Reviewing a nanobody against an Actinomycetes glyoxalase, one round at a time

The site on this target sets a mixed chemical problem. An exposed tryptophan sits among greasy strand residues, with arginines and aspartates close around them. A binder has to cover the greasy surface and also answer charges of both signs, and a side chain that suits one patch may be wrong for its neighbor. The target is a glyoxalase from Actinomycetes, possibly one domain of it, and the binder is a nanobody of 114 residues. Every structure and every binding effect described here is computed; nothing has been measured.

Target sequence: MPAITSRDVAAAEALYCGILGLEVAMRDEDSGFRMLRSPSNPSAQLVINDDGAVALPPGLVIDVGEAGEVDRVHASVSGMGLPVVDALSTRDWGIRRFSFVDTQGVCVTVVAHESPAERSPEAN
Starting nanobody: QVQLVESGGGLVQAEGSLRLSCLVSGDFYGYDALGWYRQAPGKQREFVARISIIDRTDYADSVRGRFTISKDNSKKTLYLQMGSLQPEDTAVYYCRLEDGVTYWGQGTQVTVSS

Modelled complex:
């Protein structure tokens, strides 16, 4: 379960809920802890905390489950004026992706495969 | 620039096992996919296995069930566990990184004797 640290947990919550369509699954107001969850893919979760000792990661990769969600997030990020540093595209193997820089300088890659995971050729 | 360094090749008897490693230097969160390819003498380089940034895997039919691709993001390392090796698996094995640009390693020799 990926985690990020923010000195402004409420602003981080609003950003990731607004651009990724996540919902708050758990909030602890005393610690500033948040757990966000995708309503369309409940196994996709993001933890936000206010741990002042944690250094920001150099990059974050978020699997949004389906390619349409990548495009939706890209539209939201662009509408917010956040810098897109790797343009929205479909790469080899049907990998739909783009990257942006969040308000704290974290490079965030939003990605999904255009097709579901490998399954039998006779799937009905 | 990204650099790829393979290791773990060598001489092994048929039905033996080897584990190949590929150390990736540079931007490890910007790639689309990592993979292994191989080239036997007089043949074209061929696909062996690949793994996407979000862990989908794919294998050539000739190695499915015998080889396992994996990665360890904290070590910036791609692996290929090779089991049930046969003489036809003899080749130079290359690590590949794709991020819109294709990068190749130097290759590591695997030789399977009968």
């Amino acid at each position: 379960m990926p985690a990020i640290t923010s000195r402004d947990v409420a602003a981080a919550e609003a950003l990731y809920c607004g651009i990724l369509g996540l919902e708050v699954a758990m909030r602890d107001e005393d610690s500033g802890f948040r757990m966000l969850r995708s309503p369309s893919n409940p196994s996709a979760q993001l933890v936000i905390n206010d741990d002042g000792a944690v250094a920001l990661p150099p990059g974050l990769v978020i699997d949004v489950g389906e390619a349409g969600e990548v495009d939706r997030v890209h539209a939201s990020v662009s509408g917010m004026g956040l810098p897109v540093v790797d343009a929205l595209s479909t790469r080899d193997w049907g990998i739909r992706r783009f990257s942006f820089v969040d308000t704290q300088g974290v490079c965030v890659t939003v990605v999904a495969h255009e097709s579901p995971a490998e399954r039998s050729p006779e799937a009905n | 620039q990204v650099q790829l360094v393979e290791s773990g090749g060598g001489l092994v008897q048929a039905e033996g096992s080897l584990r190949l490693s590929c150390l990736v230097s540079g931007d490890f969160y910007g790639y689309d996919a990592l993979g292994w390819y191989r080239q036997a003498p007089g043949k074209q380089r061929e696909f062996v296995a690949r793994i996407s940034i979000i862990d989908r895997t794919d294998y050539a039919d000739s190695v499915r069930g015998r080889f396992t691709i994996s990665k360890d993001n904290s070590k910036k390392t791609l692996y290929l566990q090779m089991g049930s090796l046969q003489p036809e698996d003899t080749a130079v094995y290359y690590c590949r990184l794709e991020d819109g640009v294709t990068y190749w390693g130097q290759g590591t020799q695997v030789t399977v004797s009968s």

Numbering runs sequentially along each chain. On the target, Trp93 lies at the center, with Val61, Ile95, Val111 and Ala112 forming greasy strand surface. Arg91 and Arg97 supply positive charge; Asp63, Asp86 and Asp92 supply negative charge. In the starting nanobody, CDR1 works mainly on the arginines, where binder Asp32 forms salt bridges with both. CDR2 covers Trp93 and the greasy strands. CDR3 contributes little beyond Glu98, which sits near target Asp92. Each round changes the parent, meaning the best design so far, and the starting nanobody is the first parent.

The first round pairs Asp58 to Thr in CDR2 with Glu98 to Tyr in CDR3. Asp58 packs against target Trp93, while Glu98 holds its negative charge close to that of Asp92. Affinity annotation (Asp58 to Thr, Glu98 to Tyr): a large predicted decline from the parent, which stays. The model gives no trustworthy placement for either new side chain, so the contacts don't explain the drop. Removing a like-charge clash at position 98 is evidently not enough to rescue this pair.

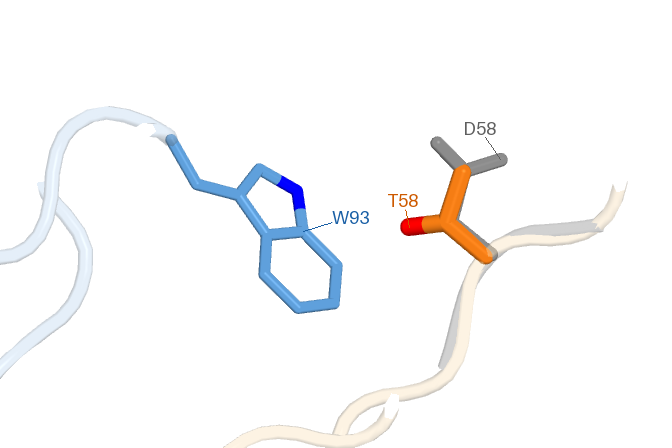
Asp58 to Thr laid onto the earlier design's pose, near target Trp93, with the old side chain gray, the new one orange and the target's residues blue. Only one of the repeated predictions is pictured each time, with dashes for its possible hydrogen bonds; the description keeps to bonds found in a majority of the models.

The next round makes one replacement, Tyr29 to Phe, in CDR1. Tyr29 packs on target Gly59 and Cys107. For the Tyr29 to Phe variant, the predicted binding affinity holds about steady, and the parent is kept. Phe29 has no lasting contact with the target in the model. The two side chains differ only by a hydroxyl, so the result suggests that this hydroxyl matters little here.

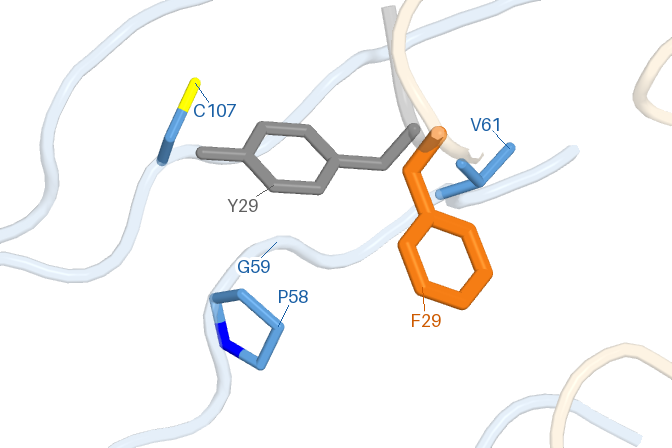
Tyr29 to Phe, with target Pro58, Gly59, Val61 and Cys107.

Position 29 changes again, now Tyr29 to His, together with Asp58 to Ile. The parent's Tyr29 touches Gly59 and Cys107, and its Asp58 lies against Trp93. Predicted affinity for the target after Tyr29 to His and Asp58 to Ile: strongly reduced. The parent stands. Neither new residue can be placed reliably, and the round cannot say which replacement does the harm.

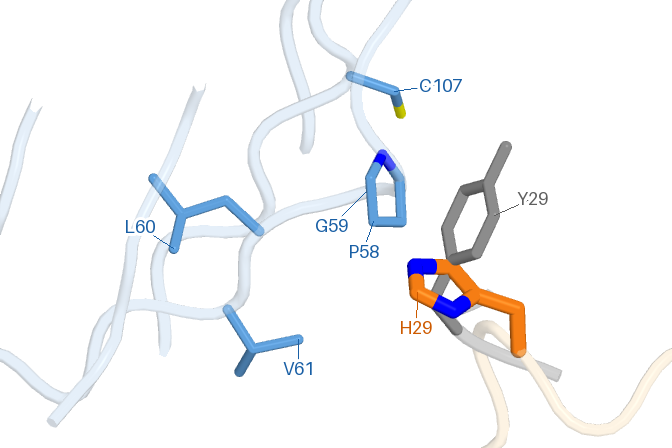
Tyr29 to His, with target Pro58, Gly59, Leu60, Val61 and Cys107.

Now Ile51 to Leu in CDR2 joins Glu98 to Leu in CDR3. Ile51 only just reaches Trp93, and Glu98 is the acid beside target Asp92. Introducing Ile51 to Leu and Glu98 to Leu into the binder is predicted to lower its affinity for the target by a wide margin, so the parent carries on. The new contacts are too uncertain to read. One possible reason is that a greasy Leu98 offers nothing polar to the charged Asp92.

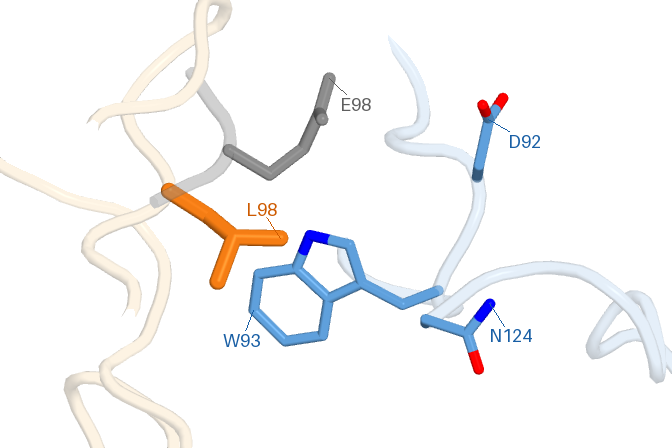
Glu98 to Leu, with target Asp92, Trp93 and Asn124.

The following round replaces two CDR2 residues, Ser52 to Asp and Arg56 to Gly. Ser52 packs on Trp93 and His113 and hydrogen-bonds to His113. Arg56 reaches Trp93, His113, Pro116 and Ala117, and its side chain hydrogen-bonds to the backbone of Ser115. Affinity annotation (Ser52 to Asp, Arg56 to Gly): a predicted decline from the parent, which remains in place. No dependable new contacts emerge. Glycine has no side chain with which to replace arginine's broad reach, which probably contributes.

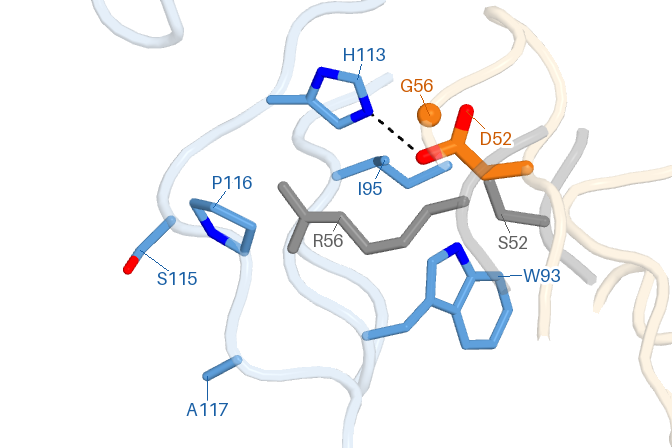
Ser52 to Asp and Arg56 to Gly, with target Trp93, Ile95, His113, Ser115, Pro116 and Ala117.

Three replacements come together next: Gly30 to Glu and Tyr31 to Ser in CDR1, and Ser52 to Thr in CDR2. Gly30 and Tyr31 each hydrogen-bond to target Arg97 through their backbones, and Ser52 has its contacts with Trp93 and His113. For the variant with Gly30 to Glu, Tyr31 to Ser and Ser52 to Thr, the predicted binding affinity declines sharply. The parent is retained. The modelled pose is too doubtful to show what is lost, and an acid facing Arg97 would seem reasonable on charge alone, so the cause stays open.

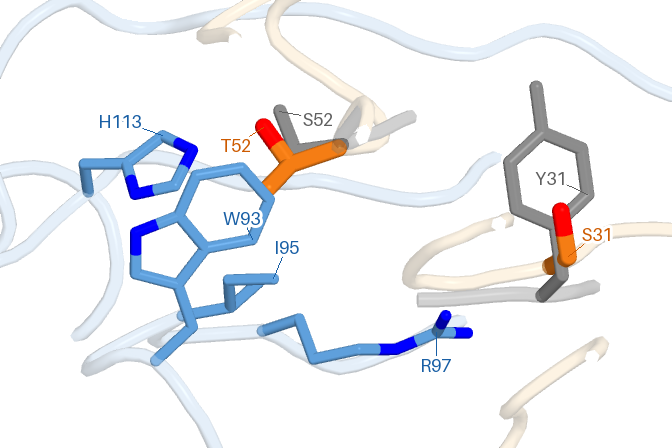
Tyr31 to Ser and Ser52 to Thr laid onto the earlier design's pose, with target Trp93, Ile95, Arg97 and His113.

Arg50 to Lys in CDR2 and Gly100 to Leu in CDR3 form the next pair. Arg50 packs on Trp93; Gly100 makes only marginal contact with target Arg91. Predicted affinity for the target after Arg50 to Lys and Gly100 to Leu: reduced, and the parent holds its place. Neither new side chain settles into a reliable position. Lys50 keeps the positive charge, so charge at that position does not by itself secure the binding of this pair.

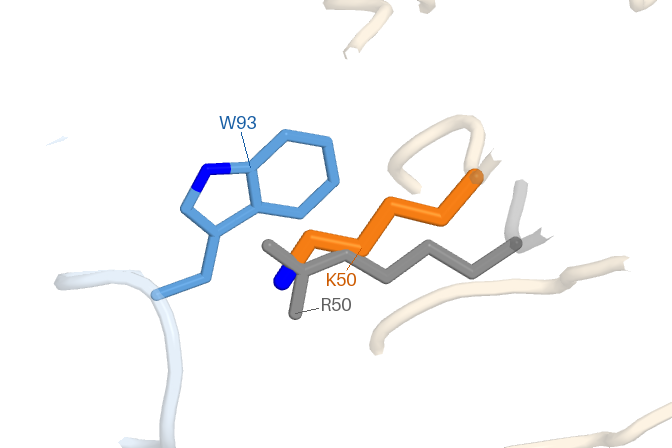
Arg50 to Lys, with target Trp93.

Two neighbors in CDR2 change in the next round, Ser52 to Asn and Ile53 to Val. Ser52 contacts Trp93 and His113, while Ile53 packs on Val61 and Val111. Introducing Ser52 to Asn and Ile53 to Val into the binder is predicted to lower its affinity for the target greatly. The parent is unchanged. Its replacements have no clear modelled contacts, though Val53 is smaller than isoleucine and may cover less of the greasy strand surface.

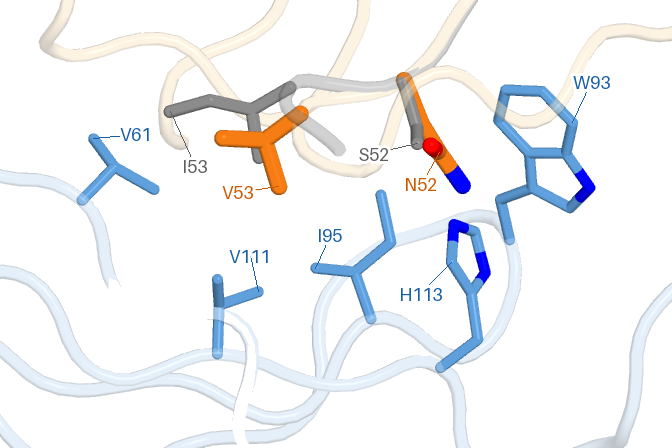
Ser52 to Asn and Ile53 to Val laid onto the earlier design's pose, with target Val61, Trp93, Ile95, Val111 and His113.

Another CDR2 pair follows: Ile51 to Trp and Arg56 to Ile. Ile51 has its slight contact with Trp93, and Arg56 spans Trp93, His113, Pro116 and Ala117 while bonding to the Ser115 backbone. Affinity annotation (Ile51 to Trp, Arg56 to Ile): a large predicted decline from the parent, which is kept. The new arrangement cannot be read with confidence. Isoleucine cannot hydrogen-bond through its side chain as Arg56 does, a likely part of the loss.

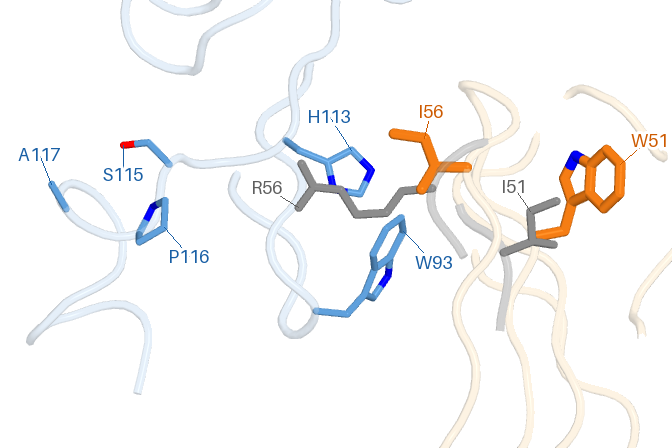
Ile51 to Trp and Arg56 to Ile, with target Trp93, His113, Ser115, Pro116 and Ala117.

Tyr29 to Phe returns, this time with Ser52 to Thr and Ile54 to Leu. Tyr29 touches Gly59 and Cys107, Ser52 meets Trp93 and His113, and Ile54 packs on Asp63, Ala112 and His113. For this triple variant, the predicted binding affinity declines by a large margin, leaving the parent as it was. No solid contacts can be assigned. Since Phe29 alone makes little difference, suspicion falls on the two CDR2 replacements, but they are not separated.

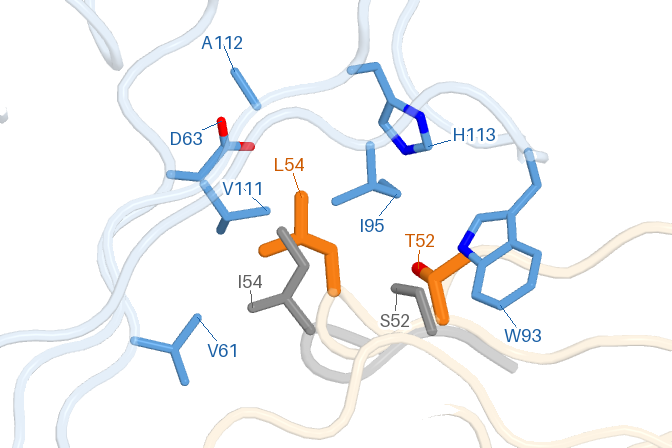
Ser52 to Thr and Ile54 to Leu, with target Val61, Asp63, Trp93, Ile95, Val111, Ala112 and His113.

A single replacement comes next, Arg50 to Gln, at the residue that packs on Trp93. Predicted affinity for the target after Arg50 to Gln: strongly reduced, so the parent remains. The model cannot place Gln50 securely. Glutamine is shorter than arginine and uncharged, and either difference could weaken its hold on the tryptophan.

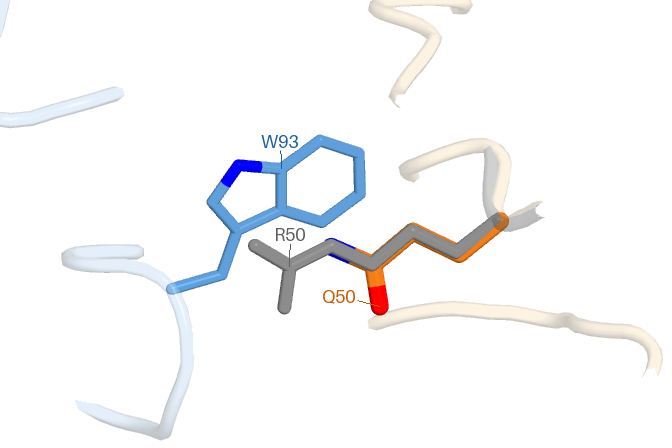
Arg50 to Gln laid onto the earlier design's pose, with target Trp93.

Attention moves to CDR1 with Ala33 to Ile, again alone. Ala33 packs on Trp93. Introducing Ala33 to Ile into the binder is predicted to raise its affinity for the target, and this variant becomes the new parent. Ile33 packs on Asp92, Trp93 and Ile95. The pose shifts, and Ile53 gives up its contact with Val111. The larger greasy side chain probably gains more around Trp93 and Ile95 than the shift costs.

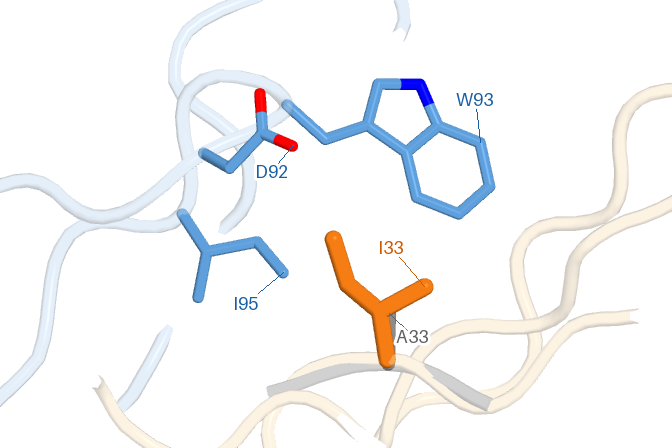
Ala33 to Ile, with the old binder laid onto the new pose and target Asp92, Trp93 and Ile95 drawn.

From this parent, Gly30 to Asp in CDR1 is combined with Ile53 to Leu in CDR2. Gly30 now has no lasting target contact, and Ile53 packs only on Val61. Affinity annotation (Gly30 to Asp, Ile53 to Leu): a predicted improvement over the parent, and the pair is carried forward. The pose moves again. Leu53 covers Val61, Ile95 and Val111, while Asp30 just reaches Arg97. The wider greasy contact is a plausible source of the gain, but the two replacements are not tested apart.

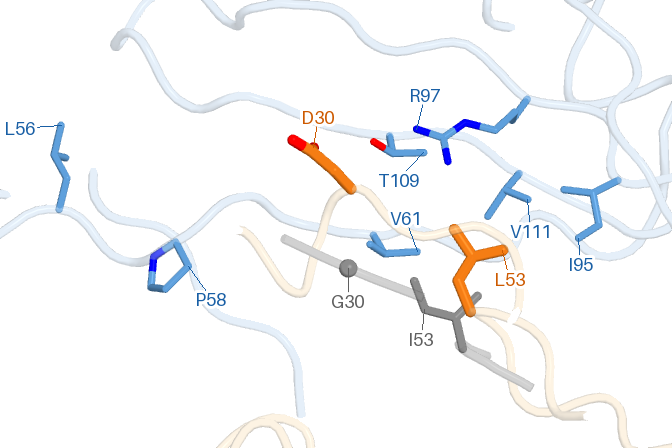
Gly30 to Asp and Ile53 to Leu, with target Leu56, Pro58, Val61, Ile95, Arg97, Thr109 and Val111.

The next round isolates Glu98 to Gln in CDR3. Glu98 still sits with its negative charge close to Asp92. For the Glu98 to Gln variant, the predicted binding affinity declines, and the parent stays. Gln98 does form a hydrogen bond with Asp92, but Arg56 loses its packing on Ala117. That loss may offset the local gain, though the contacts alone don't settle it.

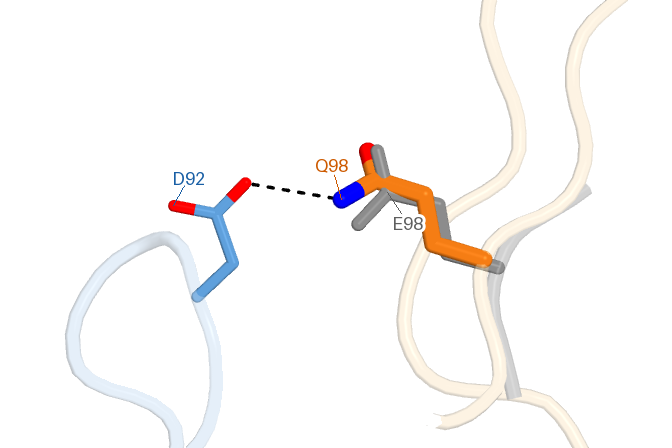
Glu98 to Gln, with target Asp92.

Ile51 to Thr and Arg56 to Glu come next, both in CDR2. Ile51 lies at the fringe of Trp93, and Arg56 has its wide set of contacts plus the bond to the Ser115 backbone. Predicted affinity for the target after Ile51 to Thr and Arg56 to Glu: strongly reduced. The parent is not displaced. Thr51 still only grazes Trp93, and Glu56 keeps Trp93 and His113 but loses Pro116, Ala117 and the backbone bond as the pose shifts. Losing the arginine's wider contacts likely matters most.

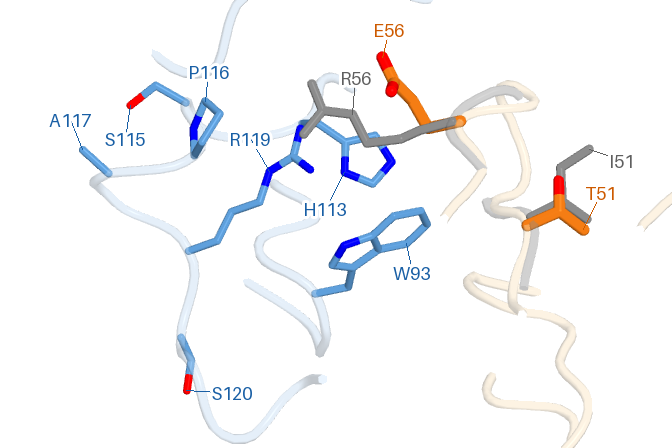
Ile51 to Thr and Arg56 to Glu, with target Trp93, His113, Ser115, Pro116, Ala117, Arg119 and Ser120.

The round after that joins Tyr29 to Phe, Glu98 to Gln and Gly100 to Arg. In this parent Tyr29 has no lasting target contact, Glu98 faces Asp92 with like charge, and Gly100 scarcely meets Arg91. Introducing these three replacements into the binder is predicted to raise its affinity for the target, making the variant the new parent. Phe29 still makes no lasting contact, Gln98 hydrogen-bonds to Asp92, and Arg100 forms a salt bridge with Asp86 despite lying near the like-charged Arg91. The new salt bridge is a reasonable explanation, but no round tests Arg100 alone.

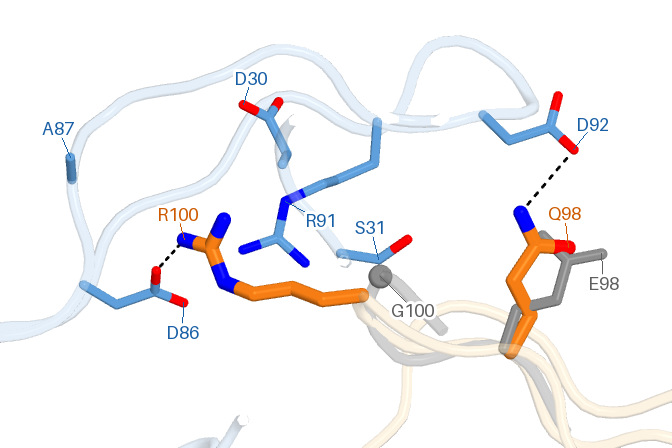
Glu98 to Gln and Gly100 to Arg, with the old binder laid onto the new pose and target Asp30, Ser31, Asp86, Ala87, Arg91 and Asp92 drawn.

This last variant is the overall best, with a large predicted gain over the starting nanobody and a confidently modelled interface. It carries Phe29, Asp30, Ile33, Leu53, Gln98 and Arg100.

Final nanobody: QVQLVESGGGLVQAEGSLRLSCLVSGDFFDYDILGWYRQAPGKQREFVARISLIDRTDYADSVRGRFTISKDNSKKTLYLQMGSLQPEDTAVYYCRLQDRVTYWGQGTQVTVSS

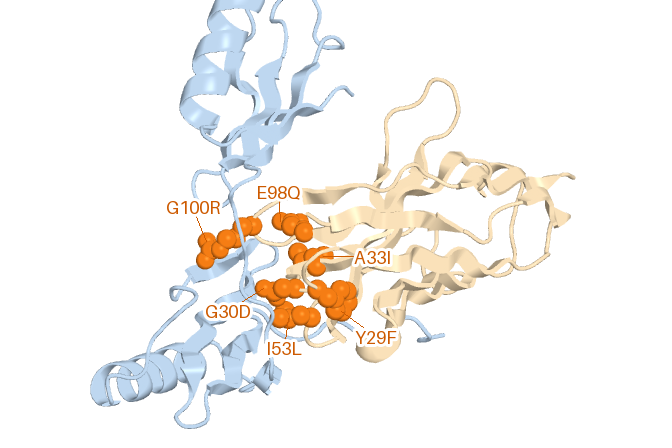
The whole final complex, with the target pale blue, the binder pale orange and the side chains that differ from the start shown as orange spheres.

For the next design, the predictions favor building around Trp93 and its greasy neighbors. Binder position 33 wants a bulky aliphatic side chain; Ile33 is the clearest lesson, because it was tested alone. Position 53 appears to want leucine, which spans Val61, Ile95 and Val111, though its gain came alongside Asp30. Keep Arg50 against Trp93: glutamine alone costs much, and lysine fared poorly in company. Keep Arg56 too, since glycine, isoleucine and glutamate all came with losses, each beside another replacement. Ser52, Ile54 and Asp58 are best left alone for now, although none of their replacements was tested singly.

The charged rim wants matching partners. Asp32 pairs with Arg91 and Arg97 and was never changed, and in the final model Asp30 adds a salt bridge to Arg97. Glutamate at position 30 appeared only in a losing trio, so the case for an acid there is tentative. Near Asp86, a positive residue at position 100 looks useful. Opposite Asp92, Gln98 can hydrogen-bond, yet it lowered predicted affinity alone and appears in a gain only with Arg100 and Phe29; treat it as dependent on its surroundings. Tyrosine and leucine there both came with large losses. Position 29 tolerates phenylalanine and offers little to gain. Above all, avoid trimming the arginines over Trp93, and don't count on one new polar contact to pay for packing lost elsewhere.